Researcher: The target is the ribosomal silencing factor RsfS from Eubacteriales: MELNDRQIVELACKTLAEKKAVDIKIIEVVGMTDITDYFIVCSGRSMPQVKALCENLEEKMEENGVFARRKEGAETGRWIVIDYLNVVVHIFHHETREFYQLDKLWNNGNNVVDYGE

The starting binder is a nanobody, numbered sequentially along its chain: EVQLVESGGGLVQPGGSLRLSCAASGFTVFYYDVAWFRQAPGKEREGVSGIFPLLRRTYYADSVKGRFTISSDNAKNTVYLQMNSLRPEDTAVYYCARAAVGGPPGLRPENFAYWGKGTLVTVSS

Predicted complex (target, then binder):
Amino acid sequence: MELNDRQIVELACKTLAEKKAVDIKIIEVVGMTDITDYFIVCSGRSMPQVKALCENLEEKMEENGVFARRKEGAETGRWIVIDYLNVVVHIFHHETREFYQLDKLWNNGNNVVDYGE
Amino acid sequence: EVQLVESGGGLVQPGGSLRLSCAASGFTVFYYDVAWFRQAPGKEREGVSGIFPLLRRTYYADSVKGRFTISSDNAKNTVYLQMNSLRPEDTAVYYCARAAVGGPPGLRPENFAYWGKGTLVTVSS
């Protein structure tokens, strides 16, 4: 059974939360860009944690038949982008997230939801 | 493999226009800082303009601001530089480059990890 986009978002957020990702936000970007439908944004407290979040997320997603089309930035642990087509996950080192403020940049007033801790 | 292929250079009269293209492969332009640099004979390579689509940012060197416009096309994975009101001092080889992940913003060549081979722009009477 293939997961729909909503289920992919939930699986990703749940996995990231279980692995102690910080400040998980879901941003619906339909109508704001044609690149994807959702961004998921979260932080790790260290570069190794950012890499571990990525690895754990990929493992859980693959167990459920969901495979990344492309992954960017995994080498450094500062900012990893994992492209699941209609869902794109951004895993930041906390300092890099504070600098770029992606979740504020793509906030239209009604499209950002905090996933619980 | 990351590749950047520039095109659109040529010979043009002062006051004319050209549109440069940078076709990217091996990465998605939307998620990266991509910039144009240029190098005239006997001069150091200098930043011209950059774009980071995800961050909704564009950058211009003071010398080209108001005359050049940078843009991108997600479907074609291509960055464009529209150059208007060209002057003889704009004569150079123009290079497209992609930044290293997580590097500082700006038009400093040392922050860019991948480079195209360049396209020549000549502005003369």
């Amino acid at each position: 059974m293939e997961l729909n986009d909503r289920q992919i978002v939930e699986l990703a957020c749940k996995t990231l939360a279980e692995k102690k990702a910080v400040d998980i936000k879901i941003i619906e970007v339909v109508g704001m860009t044609d690149i994807t439908d959702y961004f998921i944004v979260c932080s790790g407290r260290s570069m190794p944690q950012v890499k571990a979040l990525c690895e754990n997320l990929e493992e859980k997603m693959e167990e459920n038949g969901v495979f990344a089309r492309r992954k960017e930035g995994a080498e450094t642990g500062r900012w990893i982008v994992i492209d699941y087509l209609n869902v794109v996950v951004h895993i930041f080192h906390h300092e890099t997230r504070e600098f770029y403020q992606l979740d504020k940049l793509w906030n239209n007033g009604n499209n950002v939801v905090d996933y619980g801790e | 493999e990351v590749q950047l292929v520039e095109s659109g250079g040529g010979l043009v009269q002062p006051g004319g226009s050209l549109r440069l293209s940078c076709a990217a492969s091996g990465f998605t332009v939307f998620y990266y800082d991509v910039a144009w640099f240029r190098q005239a004979p006997g001069k150091e390579r200098e930043g011209v303009s950059g774009i980071f689509p995800l961050l909704r940012r564009t950058y211009y060197a003071d010398s080209v601001k108001g005359r050049f416009t940078i843009s991108s096309d997600n479907a074609k994975n291509t960055v464009y530089l529209q150059m208007n009101s060209l002057r003889p001092e704009d004569t150079a080889v123009y290079y497209c480059a992609r930044a290293a992940v997580g590097g500082p913003p700006g038009l400093r060549p040392e922050n860019f990890a991948y480079w195209g081979k360049g396209t020549l722009v000549t502005v003369s009477s």

What does the site look like?

Modeller: It spans the target's helical F99, Y100, L102, L105 and W106, strand residues F39, R70, E72, W79, V81, V88 and H90, and loop residues M32 to I35 and G73. The structures and affinity changes here are a model's plausible estimates, and none is measured. Each replacement is compared with the best design so far, the template.

Researcher: What does R to G at position 56, in CDR2, do?

Modeller: It is predicted to be harmless, and the template stays. Glycine gives up arginine's packing against the target's W106, and binder L54 leaves target H90, so those contacts seem dispensable here.

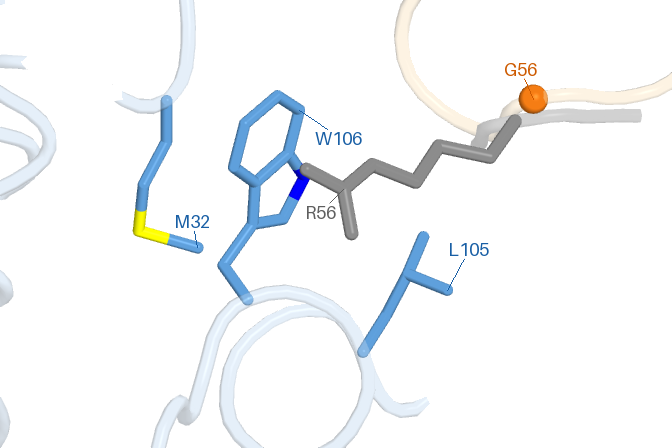
R to G at position 56 near target M32, L105 and W106, with the old side chain gray, the new orange and the target blue. Each close-up shows one of several predicted models, with close polar atoms joined by dashes; the text counts only contacts that most of the models share.

Researcher: And V to S at position 101, in CDR3?

Modeller: The calculation disfavors it. Valine rests on the target's G73, while serine finds no stable partner. Binder G103 and P105 also let go of target Y100 and F99, suggesting that this position steadies the loop.

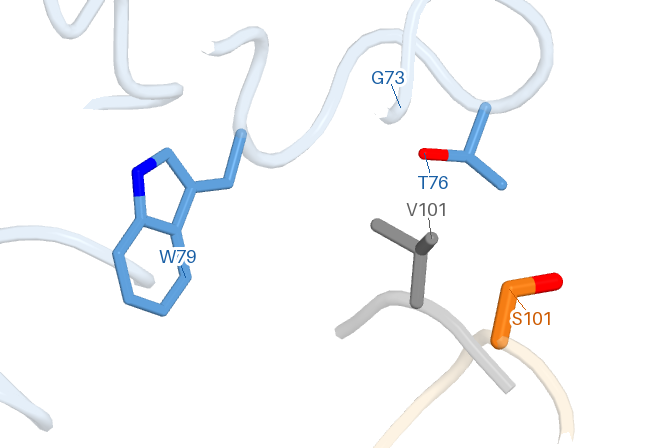
V to S at position 101, with target G73, T76 and W79.

Researcher: What about F to Y at position 27, in CDR1?

Modeller: That is expected to reduce affinity. Phenylalanine grazes the target's R70 and E72, tyrosine only R70. The hydrogen bond from binder framework residue N74 to target D34 disappears, so the added hydroxyl may shift the binder.

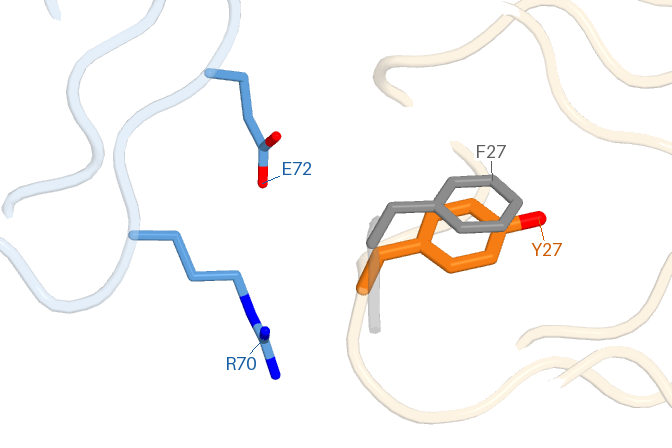
F to Y at position 27, with target R70 and E72.

Researcher: How does L to V at position 54, in CDR2, fare?

Modeller: It is expected to enhance affinity and enters the template. Leucine contacts the target's F39, W79, H90, L102 and W106. Valine keeps just the W79 packing and the backbone hydrogen bond to W106, while binder T28 gains a hydrogen bond to target E72. Perhaps the shorter side chain lets the binder settle better.

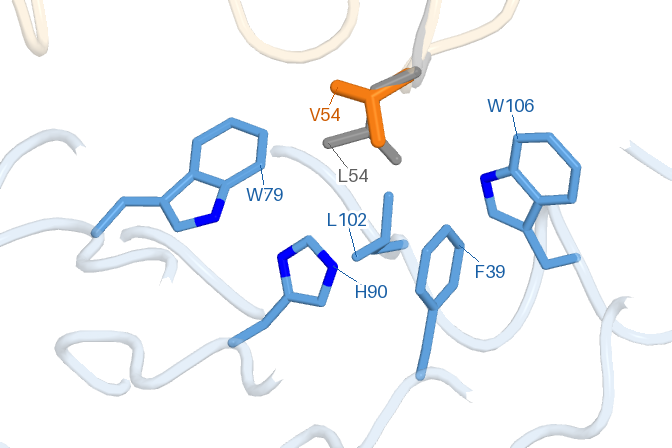
L to V at position 54, with target F39, W79, H90, L102 and W106.

Researcher: And P to W next door, at position 53?

Modeller: This is predicted to be very harmful. Proline only brushes the target's W106, and with tryptophan the model cannot place the binder reliably. Excess bulk or an altered loop shape could be responsible.

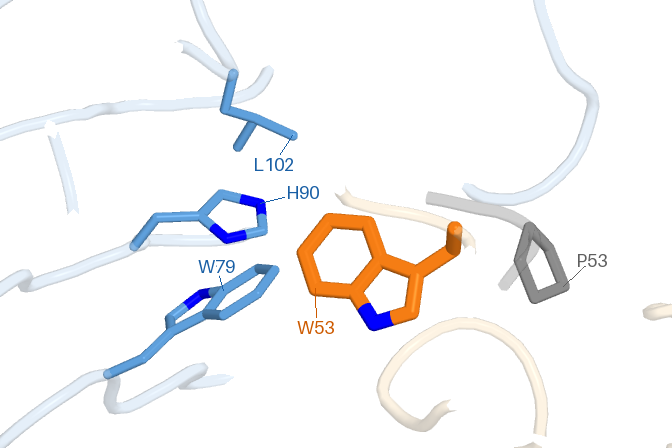
P to W at position 53, laid onto the template's pose, with target W79, H90 and L102.

Researcher: What happens with V to Q at position 101?

Modeller: The calculation favors it, so it is carried forward. In the current template valine lies against the target's T76, whereas glutamine packs against W79. Its length probably provides a reach that serine lacks.

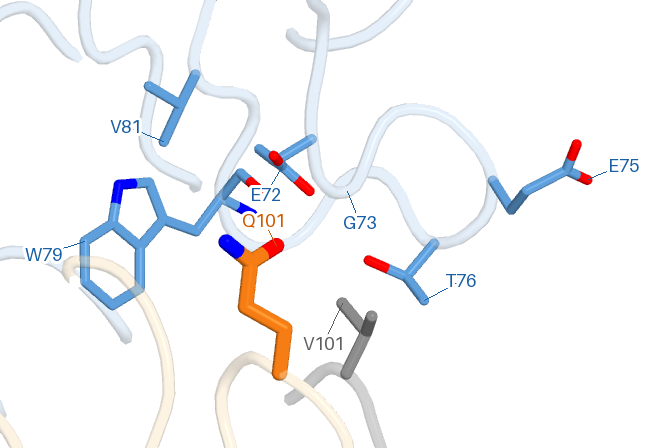
V to Q at position 101, with target E72, G73, E75, T76, W79 and V81.

Researcher: And R to E at position 56?

Modeller: Affinity is expected to fall. Arginine now donates a hydrogen bond to the target's L105 backbone and lies against W106, but glutamate only skims both. Binder F30, L55 and N74 lose contacts too. Since glycine is tolerated in the earlier template, the likely trouble is negative charge near backbone carbonyls.

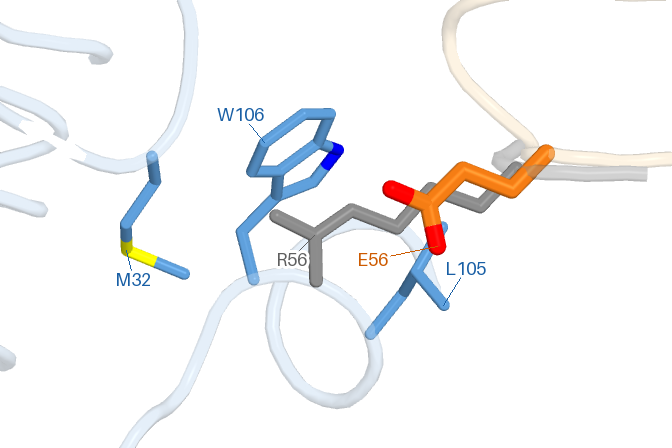
R to E at position 56, with target M32, L105 and W106.

Researcher: What does Y to L at position 31, in CDR1, do?

Modeller: It is strongly disfavored by the calculation. Tyrosine covers the target's V81, V88 and H90, leucine only V88. Despite new packing elsewhere, binder T28 and Y32 lose their hydrogen bonds to target E72. The broad ring apparently positions CDR1 on the strands.

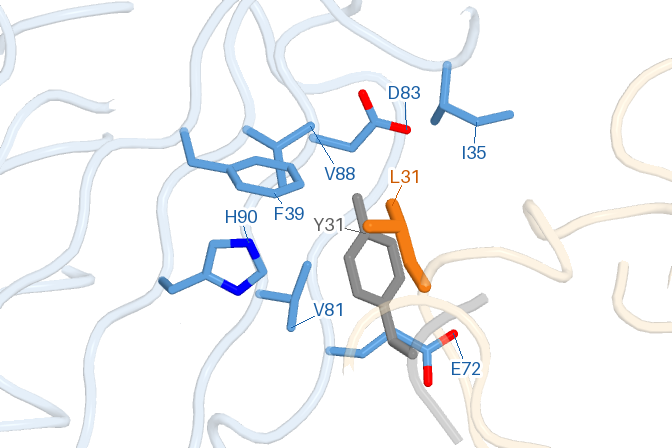
Y to L at position 31, with target I35, F39, E72, V81, D83, V88 and H90.

Researcher: How about R to K at position 57, in CDR2?

Modeller: It is predicted to be helpful and joins the template. Neither positive side chain holds a lasting contact with the target, so the contacts leave the gain unexplained.

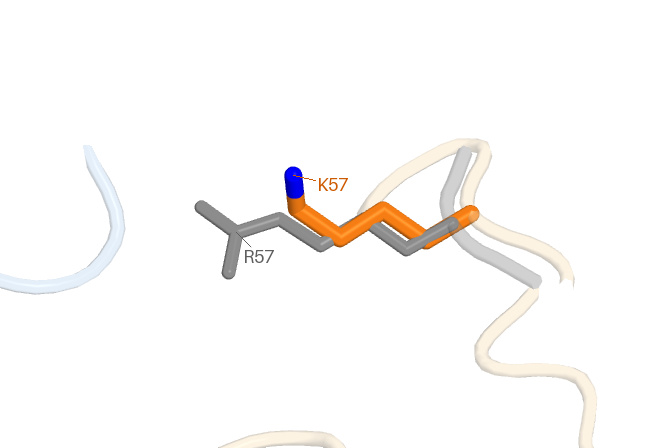
R to K at position 57, with no target residue near enough to draw.

Researcher: And P to R at position 53?

Modeller: The calculation disfavors this replacement. Both residues only brush the target's W106. Taken with tryptophan, this suggests that proline's compact, rigid ring shapes CDR2.

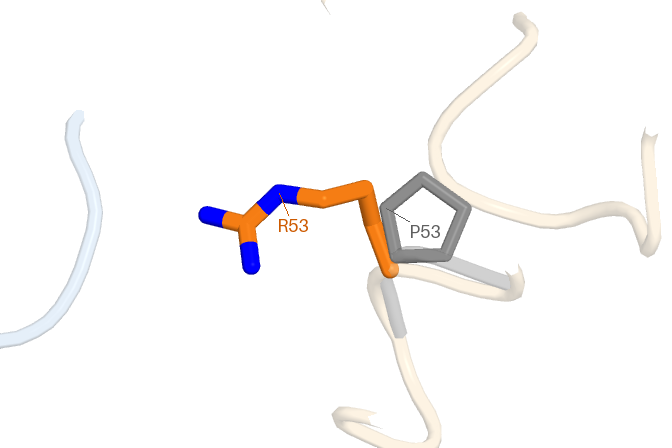
P to R at position 53, with no target residue near enough to draw.

Researcher: What comes of F to L at position 30, in CDR1?

Modeller: It is expected to reduce affinity sharply. Phenylalanine spans the target's I35, F39 and W106, while leucine reaches only I35. Some contacts form elsewhere, but binder Y31 leaves target V88, and binder R56 and N74 lose hydrogen bonds. Leucine probably underfills this hydrophobic patch.

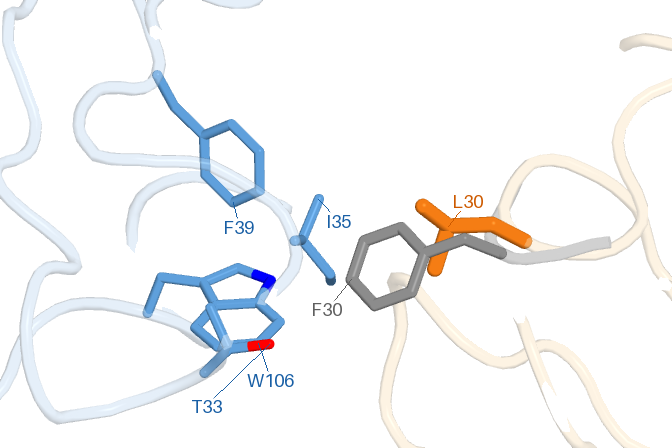
F to L at position 30, with target T33, I35, F39 and W106.

Researcher: And D to L at position 33, also in CDR1?

Modeller: The prediction is that it is harmful. Neither residue engages the target steadily, so the effect is presumably indirect. Binder Q101 gains target G73, but binder F30 leaves target F39 and binder G102 loses its backbone hydrogen bond to target Y100.

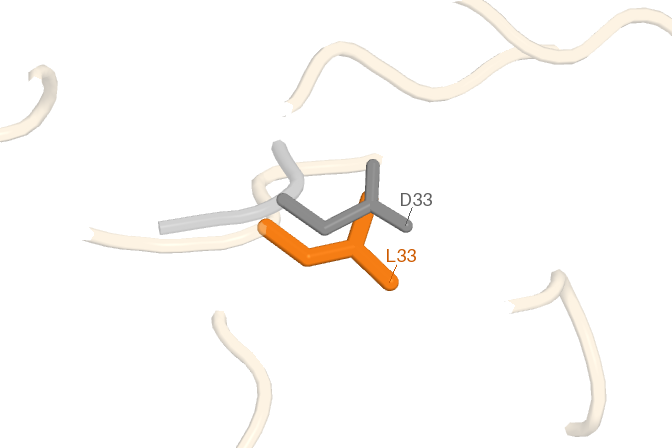
D to L at position 33, with no target residue near enough to draw.

Researcher: What about R to S at position 108, in CDR3?

Modeller: The calculation is essentially indifferent, and the template keeps arginine. Neither side chain has a stable partner on the target.

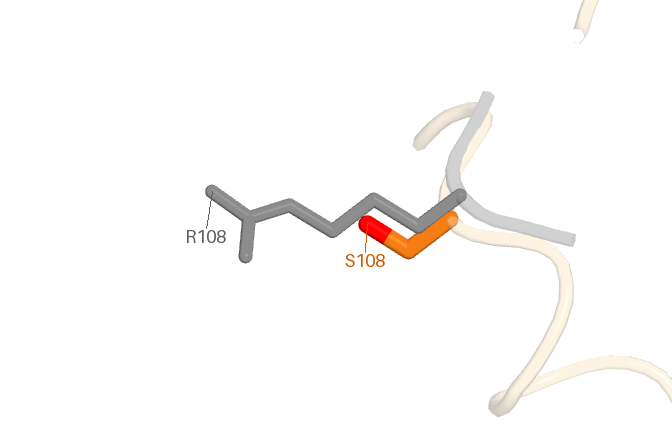
R to S at position 108, with no target residue near enough to draw.

Researcher: And F to G at position 27?

Modeller: That is predicted to be very harmful. Both residues graze the target's R70 and E72. Binder R98 gains a salt bridge to E72, but the bond from binder N74 to target D34 goes, as with tyrosine. The unmodified phenyl ring may support CDR1 from within.

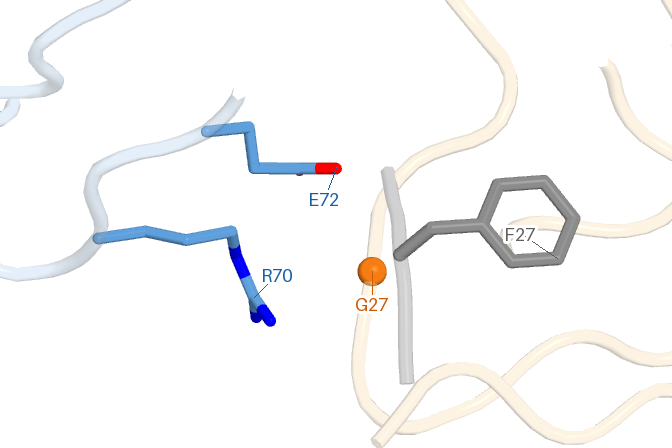
F to G at position 27, with target R70 and E72.

Researcher: How does R to K at position 56 compare?

Modeller: Expected affinity is about the same, so arginine stays. Lysine, also long and positive, preserves the hydrogen bond to the target's L105 backbone and the packing against W106.

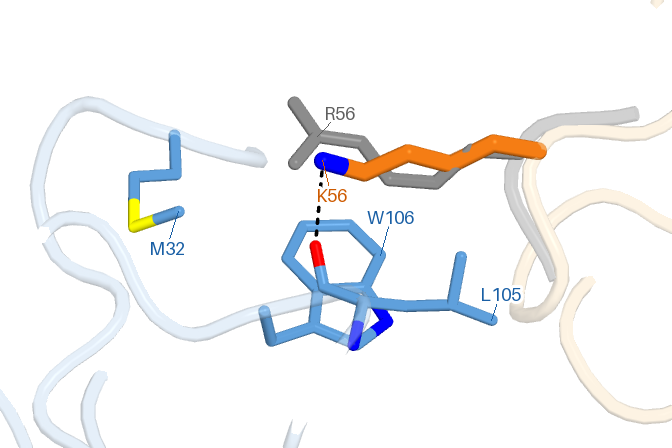
R to K at position 56, with target M32, L105 and W106.

Researcher: And F to Y at position 30?

Modeller: The calculation strongly disfavors it. Phenylalanine nestles among the target's I35, F39 and W106, but tyrosine yields no trustworthy pose. The patch may have neither room nor a partner for a hydroxyl.

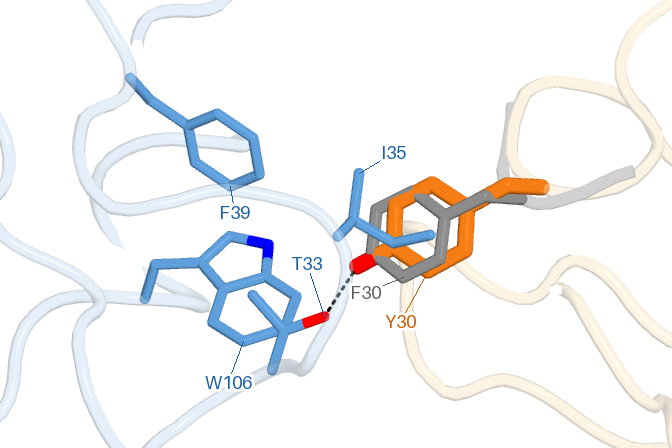
F to Y at position 30, with target T33, I35, F39 and W106.

Researcher: What does Q to P at position 101 do?

Modeller: This step is expected to reduce affinity. Glutamine's packing against the target's W79 gives way to a glancing contact with E75, and binder V54 leaves target L102. Proline probably lacks the reach and constrains the loop.

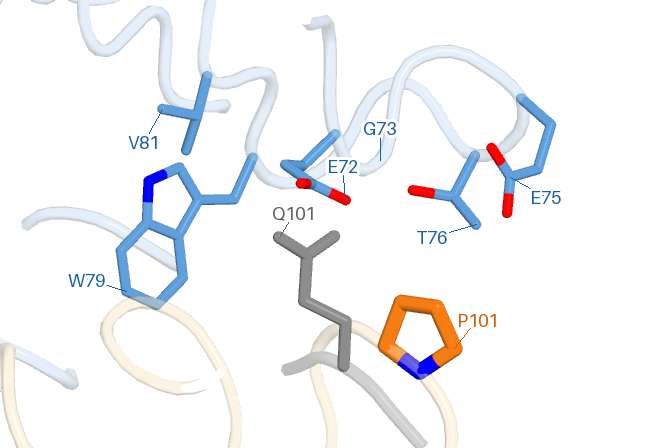
Q to P at position 101, with target E72, G73, E75, T76, W79 and V81.

Researcher: Which design is best overall?

Modeller: The one with L to V at position 54, R to K at position 57 and V to Q at position 101. The calculation favors it by a wide margin over the start and is confident of its interface: EVQLVESGGGLVQPGGSLRLSCAASGFTVFYYDVAWFRQAPGKEREGVSGIFPVLRKTYYADSVKGRFTISSDNAKNTVYLQMNSLRPEDTAVYYCARAAQGGPPGLRPENFAYWGKGTLVTVSS

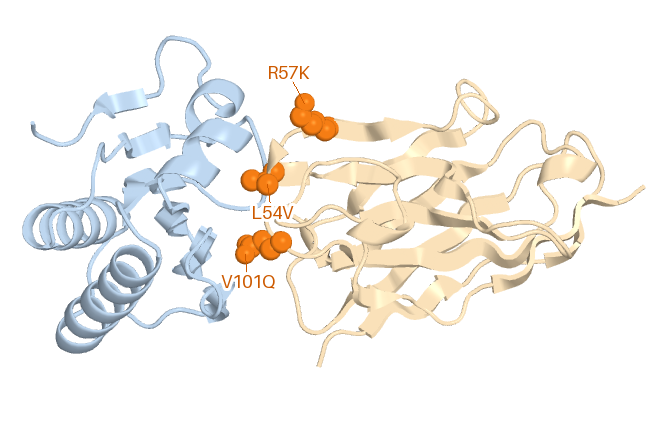
The final complex, with the target pale blue, the binder pale orange and the replaced side chains as orange spheres.

Researcher: So what does this target want from a binder?

Modeller: The predictions favor aromatic rings in CDR1: phenylalanine at binder position 30 against target I35, F39 and W106, and tyrosine at 31 across V81, V88 and H90. They also favor a compact valine at 54 and a long glutamine at 101, both against target W79, where binder F52 rests too. Hydrogen bonds surround this core, from binder T28 and Y32 to target E72, binder N74 to target D34, and the binder's G102 and G103 backbone to target Y100.

Binder F27, D33 and P53 appear worth keeping despite little or no contact, and lysine is preferred at 57 for unclear reasons. Position 56 accepts arginine, lysine or, in the starting design, glycine. The calculation argues against glutamate there, leucine at 30 or 31, an added hydroxyl at 27 or 30, large side chains at 53, and serine or proline at 101.